# Recognition of a Flavin Reductase-Like Protein by a Helical Minibinder

The starting design was a 67-residue minibinder that laid its first and third helices against strands and loops of a flavin reductase-like domain-containing protein from Glutamicibacter. All structures and effects on binding described here were computed, not measured in a laboratory.

Target sequence: MSIDVRVPETAHQSIDQRDLRNAFSQFATGVTVITTTDLDGRSYGLTANSFSSVSMDPALLLFCPSKTIASLPVLERSGHFTVNILRANQQGLARQFARPSEDKFAGVDYSMGIFGDPVLGGCLATFQCSLYSNHDAGDHRVLIGQVHEFSYHPEHEALLFHQGQMSGSQS

Starting binder sequence: NKKEQFLEVQERMLKILEKLGLKDYVKKFKKLLKKFKKLIAKGSPEYKKIYREMKILFLEALKAQRQ

Predicted starting complex, target first:
């Protein structure tokens, strides 16, 4: 066993972030696209895998956007968002909303939700939320949303993200 | 048609407020909805300001219901 010791102040502050990301990726997740609109009705969206349910009463969920995403100020200012849980055949949609683009909604099938957010067609589930609370969490926020309307289609196969790869849940 | 989509969203918001029994908010929201409809019928771009006010009012109503 070899030990590579780097001690600027304490060894415990020397976390290899690439290795940490790899460790986090062992936890398989679903894939979501978070959608919102600004006060002028312009739509924004981002791909996220940090979704979790939080509470049944009130009905709460969360996701954790990076502080660097362009749509974070919109999420915070508008005070609402929709979680679109993707099905297995929507990998293209996941990639489309993960990358910078002038119009991420080009060619996207969606309807307008109760807050005016895009509700993406063909998803495994959708949750239309108001922003319940917003917490500082290092290089991310924790945004808690209160669910006001939802839909789900258990007959659809989930899109999963594991070890940096997307796949269907039944393959 | 975006104006029709906005109207559809606002009619759903109204139904939610009515279902929750938020009478004062329903009254205020209906007044704004009438003004919104008048502005889009006239082709006035000022409907956007009313849309913004209605969204803010709706969010305020949902927060008030939490108490």
């Amino acid at each position: 066993m070899s030990i590579d010791v780097r001690v600027p102040e304490t060894a415990h502050q020397s976390i290899d972030q690439r290795d940490l990301r790899n460790a986090f990726s062992q936890f398989a997740t679903g894939v979501t696209v978070i959608t919102t609109t600004d006060l002028d009705g312009r739509s924004y969206g981002l791909t996220a895998n940090s979704f979790s349910s939080v509470s049944m009463d009130p009905a709460l969920l969360l996701f954790c956007p990076s502080k660097t995403i362009a749509s974070l100020p919109v999420l915070e200012r508008s005070g609402h968002f929709t979680v679109n849980i993707l099905r297995a055949n929507q990998q293209g949609l996941a990639r489309q909303f993960a990358r910078p683009s002038e119009d991420k909604f080009a060619g996207v099938d969606y309807s307008m939700g109760i807050f005016g957010d895009p509700v993406l067609g063909g998803c495994l589930a959708t949750f239309q939320c108001s922003l319940y609370s917003n917490h500082d969490a290092g290089d991310h926020r924790v945004l808690i949303g209160q669910v006001h309307e939802f839909s789900y289609h258990p007959e659809h196969e989930a899109l999963l993200f594991h070890q940096g790869q997307m796949s269907g849940s039944q393959s | 048609n975006k104006k029709e989509q906005f109207l559809e969203v606002q009619e759903r918001m109204l139904k939610i407020l009515e279902k929750l029994g938020l009478k004062d908010y329903v009254k205020k929201f209906k007044k704004l909805l009438k003004k919104f409809k008048k502005l889009i019928a006239k082709g006035s771009p000022e409907y956007k300001k009313i849309y913004r006010e209605m969204k803010i009012l709706f969010l305020e109503a949902l927060k008030a219901q939490r108490q």

On binder helix 1, Q5, V9, R12 and I16 followed the target segment from M112 to G116. On helix 3, F58, L59 and L62 gathered around target F115, R52 formed a salt bridge with target D40, K55 hydrogen-bonded to target T37, D38 and H80, and R66 reached target Y132. Each variant was compared with its parent, the best design at that point.

## 1. Y51W

Binder Y51, on helix 3, only grazed target L39, F115 and G116. Applied to the starting design, Y51W was predicted to favor binding, and the variant became the parent.

The tryptophan lightly touched target I114, F115 and G116. Helix 1 exchanged several contacts, with F6 gaining target M112 and I16 losing target I114, so the larger ring may have acted by adjusting how the binder sat.

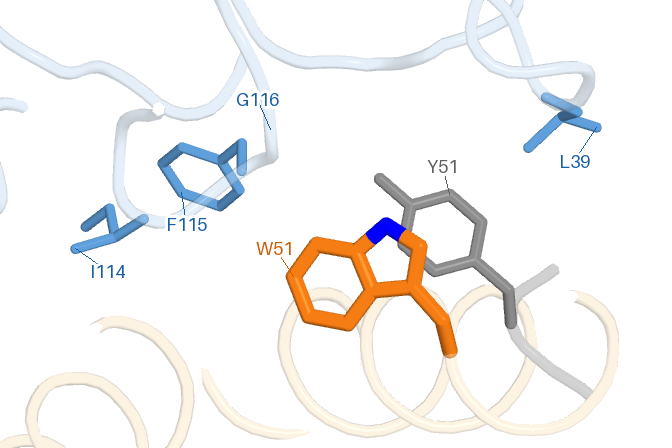
Y51W beside target L39, I114, F115 and G116, with the old side chain gray, the new one orange and target residues blue. Each close-up shows one of several predicted models, with close polar atoms joined by dashes; the text follows the consensus of the predictions, so the two can differ.

## 2. F6W, R52M and F58Y

Binder F6 rested on target M112, R52 engaged target L39 and D40, and F58 lay against target I114 and F115. Together, the changes made the binder far inferior in predicted binding, and the parent was kept.

No reliable bound arrangement emerged. Losing the salt bridge or crowding the aromatic contacts could have contributed, but the effects were not separable.

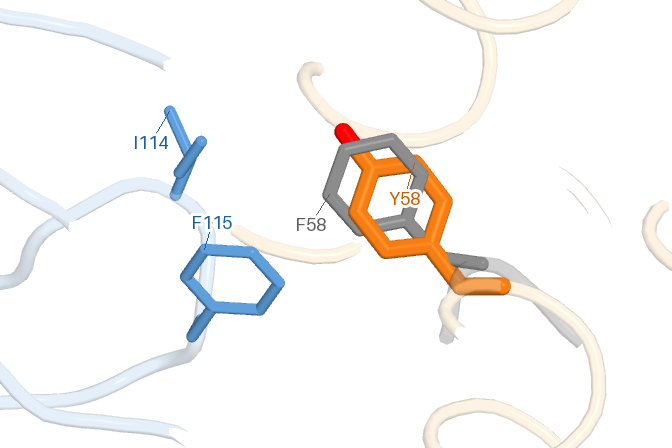
F58Y with target I114 and F115.

## 3. Q5E

Binder Q5, on helix 1, brushed target M112. With Q5E, modelled binding improved, and the change was carried forward.

The glutamate packed against target M112 and hydrogen-bonded to its backbone. A carboxylate accepts hydrogen bonds more strongly than an amide of similar size, which may explain the benefit.

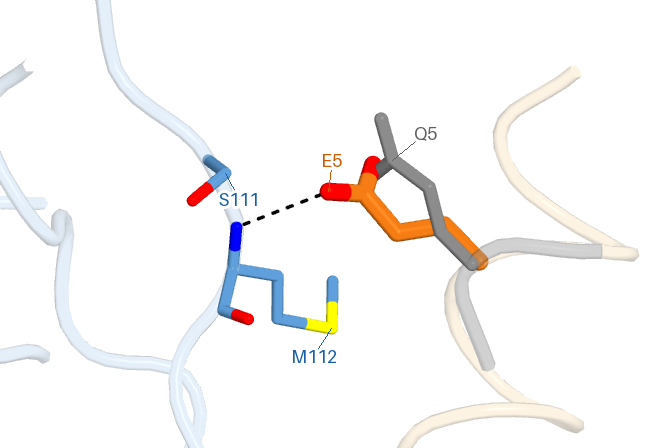
Q5E with target S111 and M112.

## 4. F6Y

Binder F6, on helix 1, leaned on target M112. After F6Y, the computed hold was neither appreciably tighter nor looser, and the parent stayed.

Tyrosine made the same contact, suggesting that the ring did the work and the hydroxyl added little.

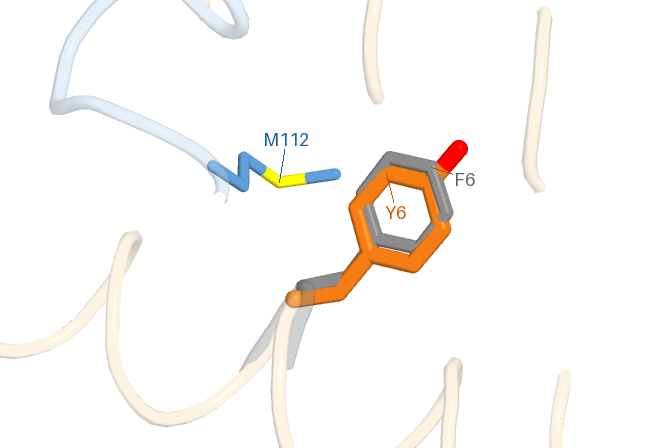
F6Y with target M112.

## 5. E5Y

Binder E5 met target M112 through packing and a backbone hydrogen bond. Bearing E5Y, the binder was predicted to bind much less strongly, so glutamate remained.

Tyrosine still touched target M112 but lacked the hydrogen bond. Although binder M13 gained target F115, F6 and V9 both lost target M112, as if the bulky ring had displaced its neighbors.

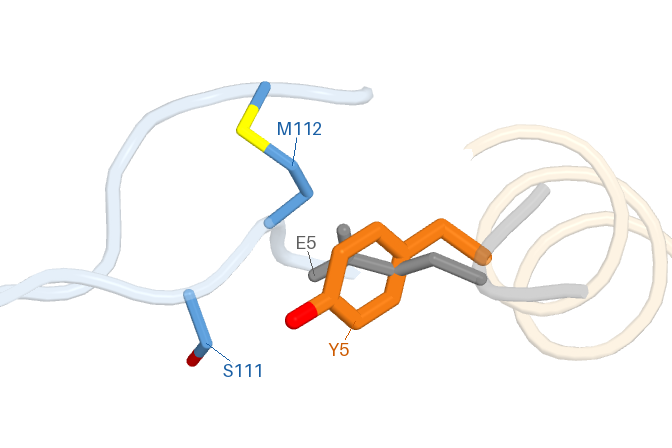
E5Y with target S111 and M112.

## 6. V9I

Binder V9, on helix 1, nestled against target M112, G113 and I114. V9I strongly disfavored predicted binding and was dropped.

Isoleucine reached the same residues, but binder E5 lost its hydrogen bond and F58 lost target I114. One extra carbon in a close fit against the target backbone probably pushed the surfaces apart.

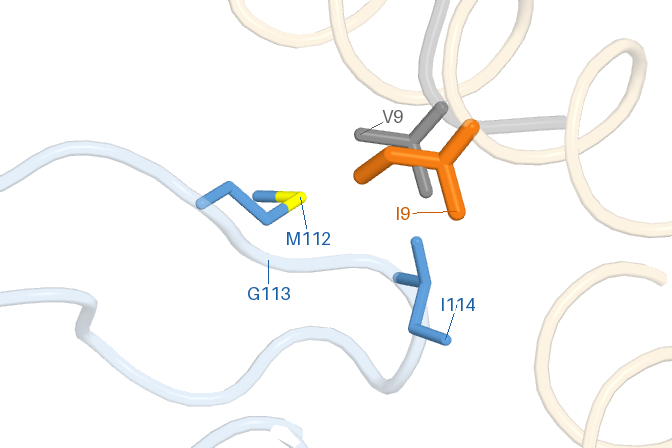
V9I with target M112, G113 and I114.

## 7. K2R

Binder K2, at the start of helix 1, had no lasting target contact. K2R left expected binding about on par with the parent, which was retained.

Arginine merely skimmed target M112, and binder K55 gained a hydrogen bond to target H80. Neither addition appeared sufficient to matter.

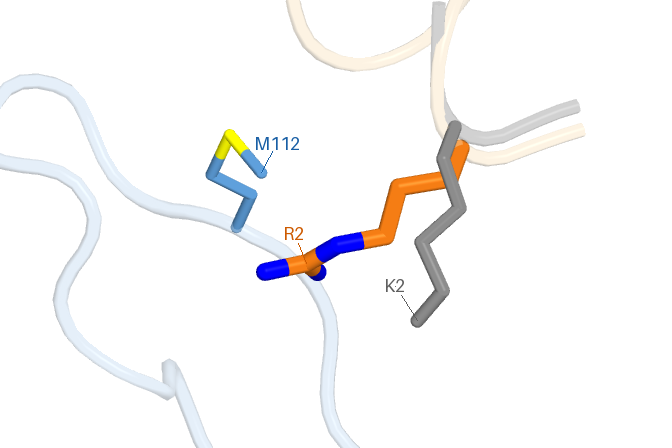
K2R with target M112.

## 8. R12M, R52I, K55M and L62I

Binder R12 and R52 formed salt bridges with target E149 and D40, respectively. K55 hydrogen-bonded to target T37 and the F115 backbone, while L62 touched target F115 and H148. With all four replaced, computed binding worsened greatly, and the variant was discarded.

The binder could not be placed with confidence. Removing both salt bridges was a plausible cause, although no change was tested alone.

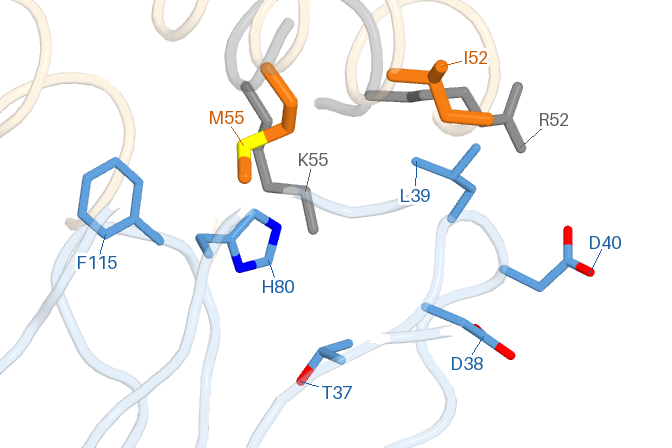
K55M and R52I with target T37, D38, L39, D40, H80 and F115.

## 9. K2R, M13Q and K55I

Binder K2 lacked a steady partner, M13 rested on target I114, and K55 hydrogen-bonded to target T37 and F115. The combined changes tightened the predicted hold, giving a new parent.

R2 and Q13 hydrogen-bonded to the target backbone at G41 and I114, respectively, and I55 packed against target H80 and F115. The hydrogen bond to target M112 passed from binder E5 to R12. Isoleucine may have suited the two rings by sparing the cost of burying a charge, but credit could not be divided, and K2R alone had been neutral.

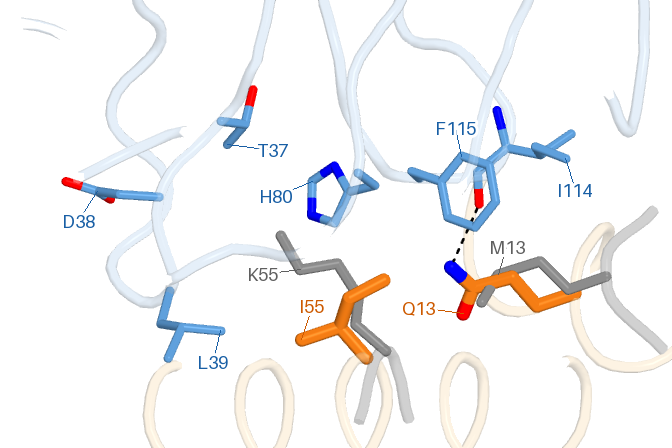
K55I and M13Q with target T37, D38, L39, H80, I114 and F115.

## 10. L62E

Binder L62, on helix 3, lay against target F115 and H148. Carrying L62E, the binder was modelled to bind far less strongly, and leucine was kept.

Glutamate hydrogen-bonded to target S130 and H148 but no longer packed against target F115, and helix 1 contacts shifted. The new bonds probably could not repay the lost nonpolar contact and the cost of stripping water from a carboxylate.

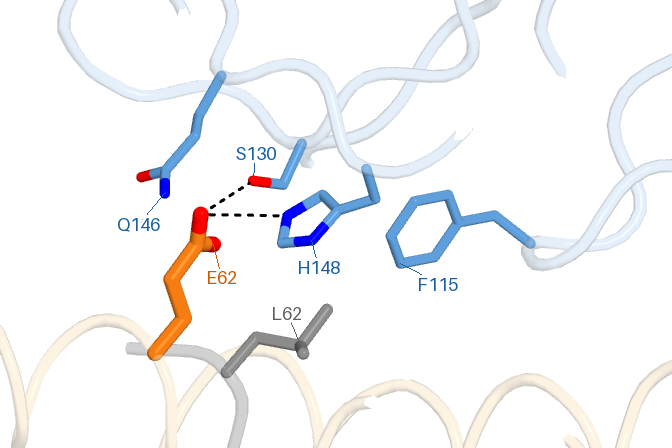
L62E with target F115, S130, Q146 and H148.

## 11. I56Y, L59N and R66E

On binder helix 3, I56 had no regular partner, L59 covered target G79, H80 and F115, and R66 lay on target Y132. Applied together, the changes heavily disfavored computed binding and were not adopted.

Y56 found no steady contact, N59 only grazed target F115, and E66 just reached target Q146. Binder I55 also lost target F115. A weakened nonpolar cluster was a likely cause, though the charge reversal may have contributed.

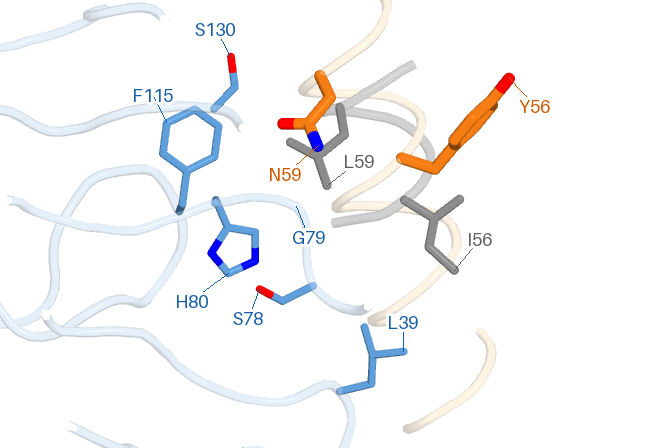
L59N and I56Y with target L39, S78, G79, H80, F115 and S130.

## 12. V9L, R12K and I56L

Binder V9 touched target I114 and G116, R12 engaged target E149 and the M112 backbone, and I56 had no steady contact. The changes made predicted binding inferior to that of the parent, which stayed.

L9 now met target M112, G113 and I114, and L56 brushed target L39. K12 packed against target I114 but made neither of arginine's polar contacts. The shorter lysine, the larger residue at position 9, or both may have been responsible.

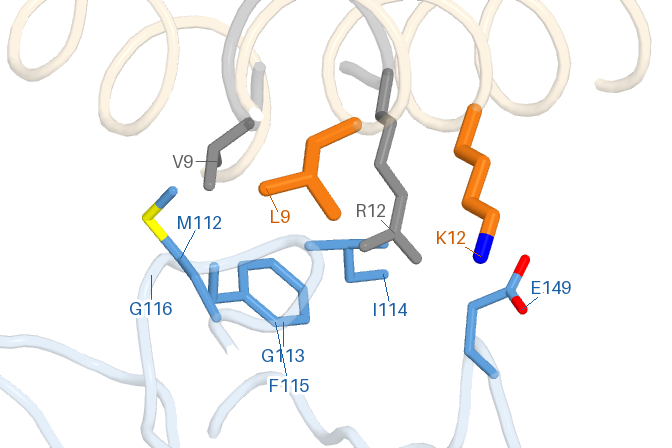
V9L and R12K with target M112 to G116 and E149.

## 13. K15E, E18K, Y47W and M54A

Binder K15 and E18 on helix 1, and Y47 and M54 on helix 3, made no sustained contact with the target. With these four changes, modelled binding improved, and the variant became the parent.

The new residues also lacked steady target contacts, although binder F6 gained packing against target M112 and W51 against target F115. An indirect effect on the helices was possible, but the contacts did not establish a cause.

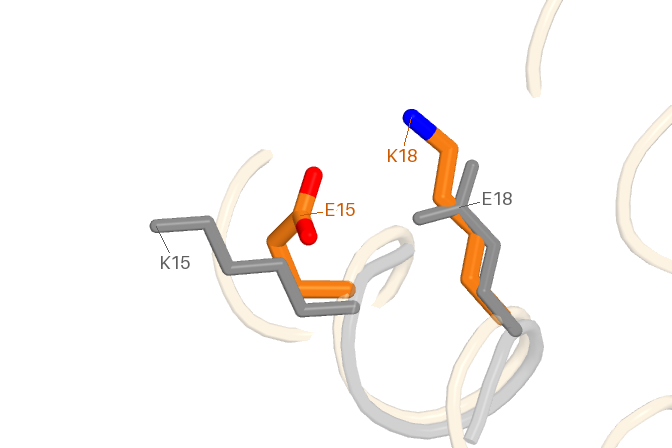
K15E and E18K, with no target residue near enough to be drawn.

## 14. E5Q, E8S, V9I and I55L

Binder E5 touched target M112, E8 had no steady partner, V9 met target I114 and G116, and I55 met target H80 and F115. The changes loosened the computed hold and were set aside.

Q5 only skimmed target M112, S8 found no partner, I9 kept just target I114, and L55 just target F115. Earlier single changes had favored glutamate at position 5 and valine at 9, making both replacements plausible contributors.

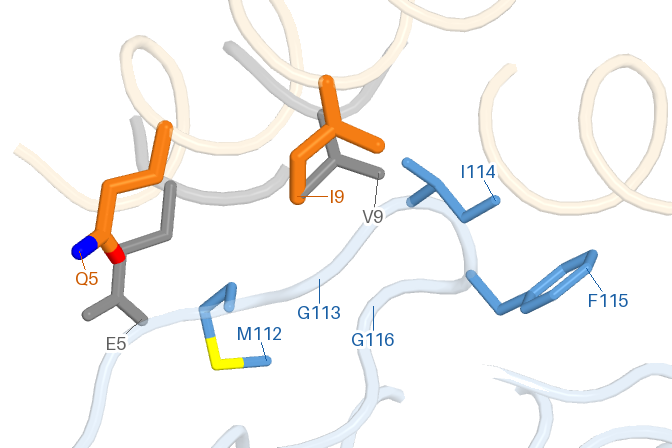
V9I and E5Q with target M112 to G116.

## 15. V9I, I55P and R66Q

Binder V9 sat against target I114 and G116, I55 against target H80 and F115, and R66 against target Y132. Bearing these substitutions, the binder was expected to bind much less strongly, and the parent stood.

I9 made only glancing contacts, P55 scarcely reached target L39, and Q66 had no lasting partner. Proline lacks the backbone hydrogen that a helix uses for bonding and may have distorted helix 3, compounding the previously unfavorable V9I.

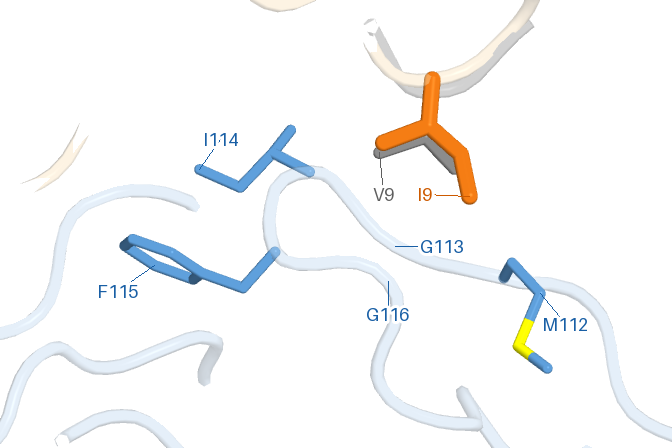
V9I with target M112 to G116.

## 16. E5M, R52V and L62T

Binder E5 contacted target M112, R52 engaged target L39 and D40, and L62 touched target F115 and H148. This combination strongly disfavored predicted binding and was not kept.

Each new residue retained its packing partners, but the salt bridge to target D40 disappeared, binder V9 lost target G116, and L59 lost target G79. The missing charge pair and the smaller, more polar threonine were possible causes, neither tested alone.

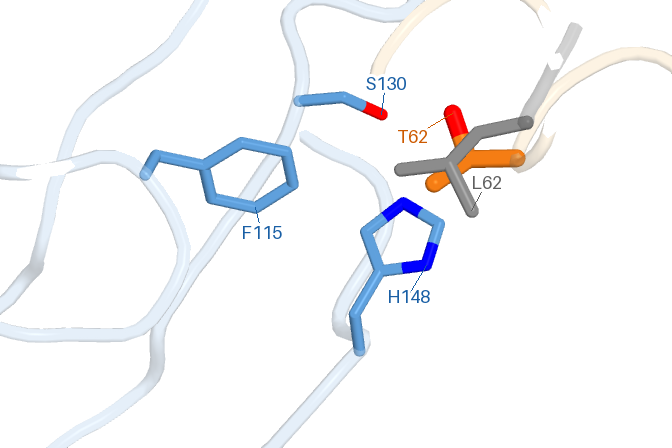
L62T with target F115, S130 and H148.

## The final design and the target's preferences

Variant 13 was the best overall, with predicted binding far better than at the start. It carried K2R, Q5E, M13Q, K15E, E18K, Y47W, Y51W, M54A and K55I.

Final binder sequence: NRKEEFLEVQERQLEILKKLGLKDYVKKFKKLLKKFKKLIAKGSPEWKKIWREAIILFLEALKAQRQ

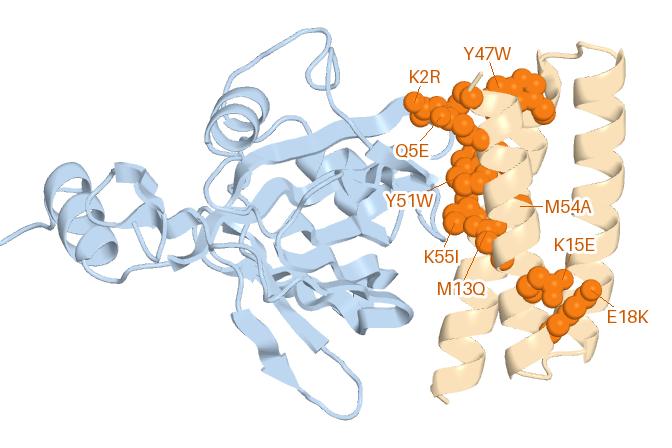
The final complex, with the target pale blue, the binder pale orange and side chains that differ from the start as orange spheres.

The predictions favored a nonpolar face on helix 3, with W51, I55, F58, L59 and L62 surrounding target F115. In the confidently modelled final interface, binder R12 and R52 paired with target E149 and D40, and R66 rested on target Y132. Along helix 1, the predictions favored glutamate at position 5 and compact valine at 9, and accepted phenylalanine or tyrosine at 6. Binder R2, R12 and Q13 supplied hydrogen bonds to the target backbone, while I16 covered target I114.

The predictions disfavored tyrosine at binder position 5, a larger side chain at 9 and glutamate at 62. On the weaker evidence of combined changes, they also argued against giving up the arginines at 12 and 52, placing a polar residue at 59, or putting proline at 55.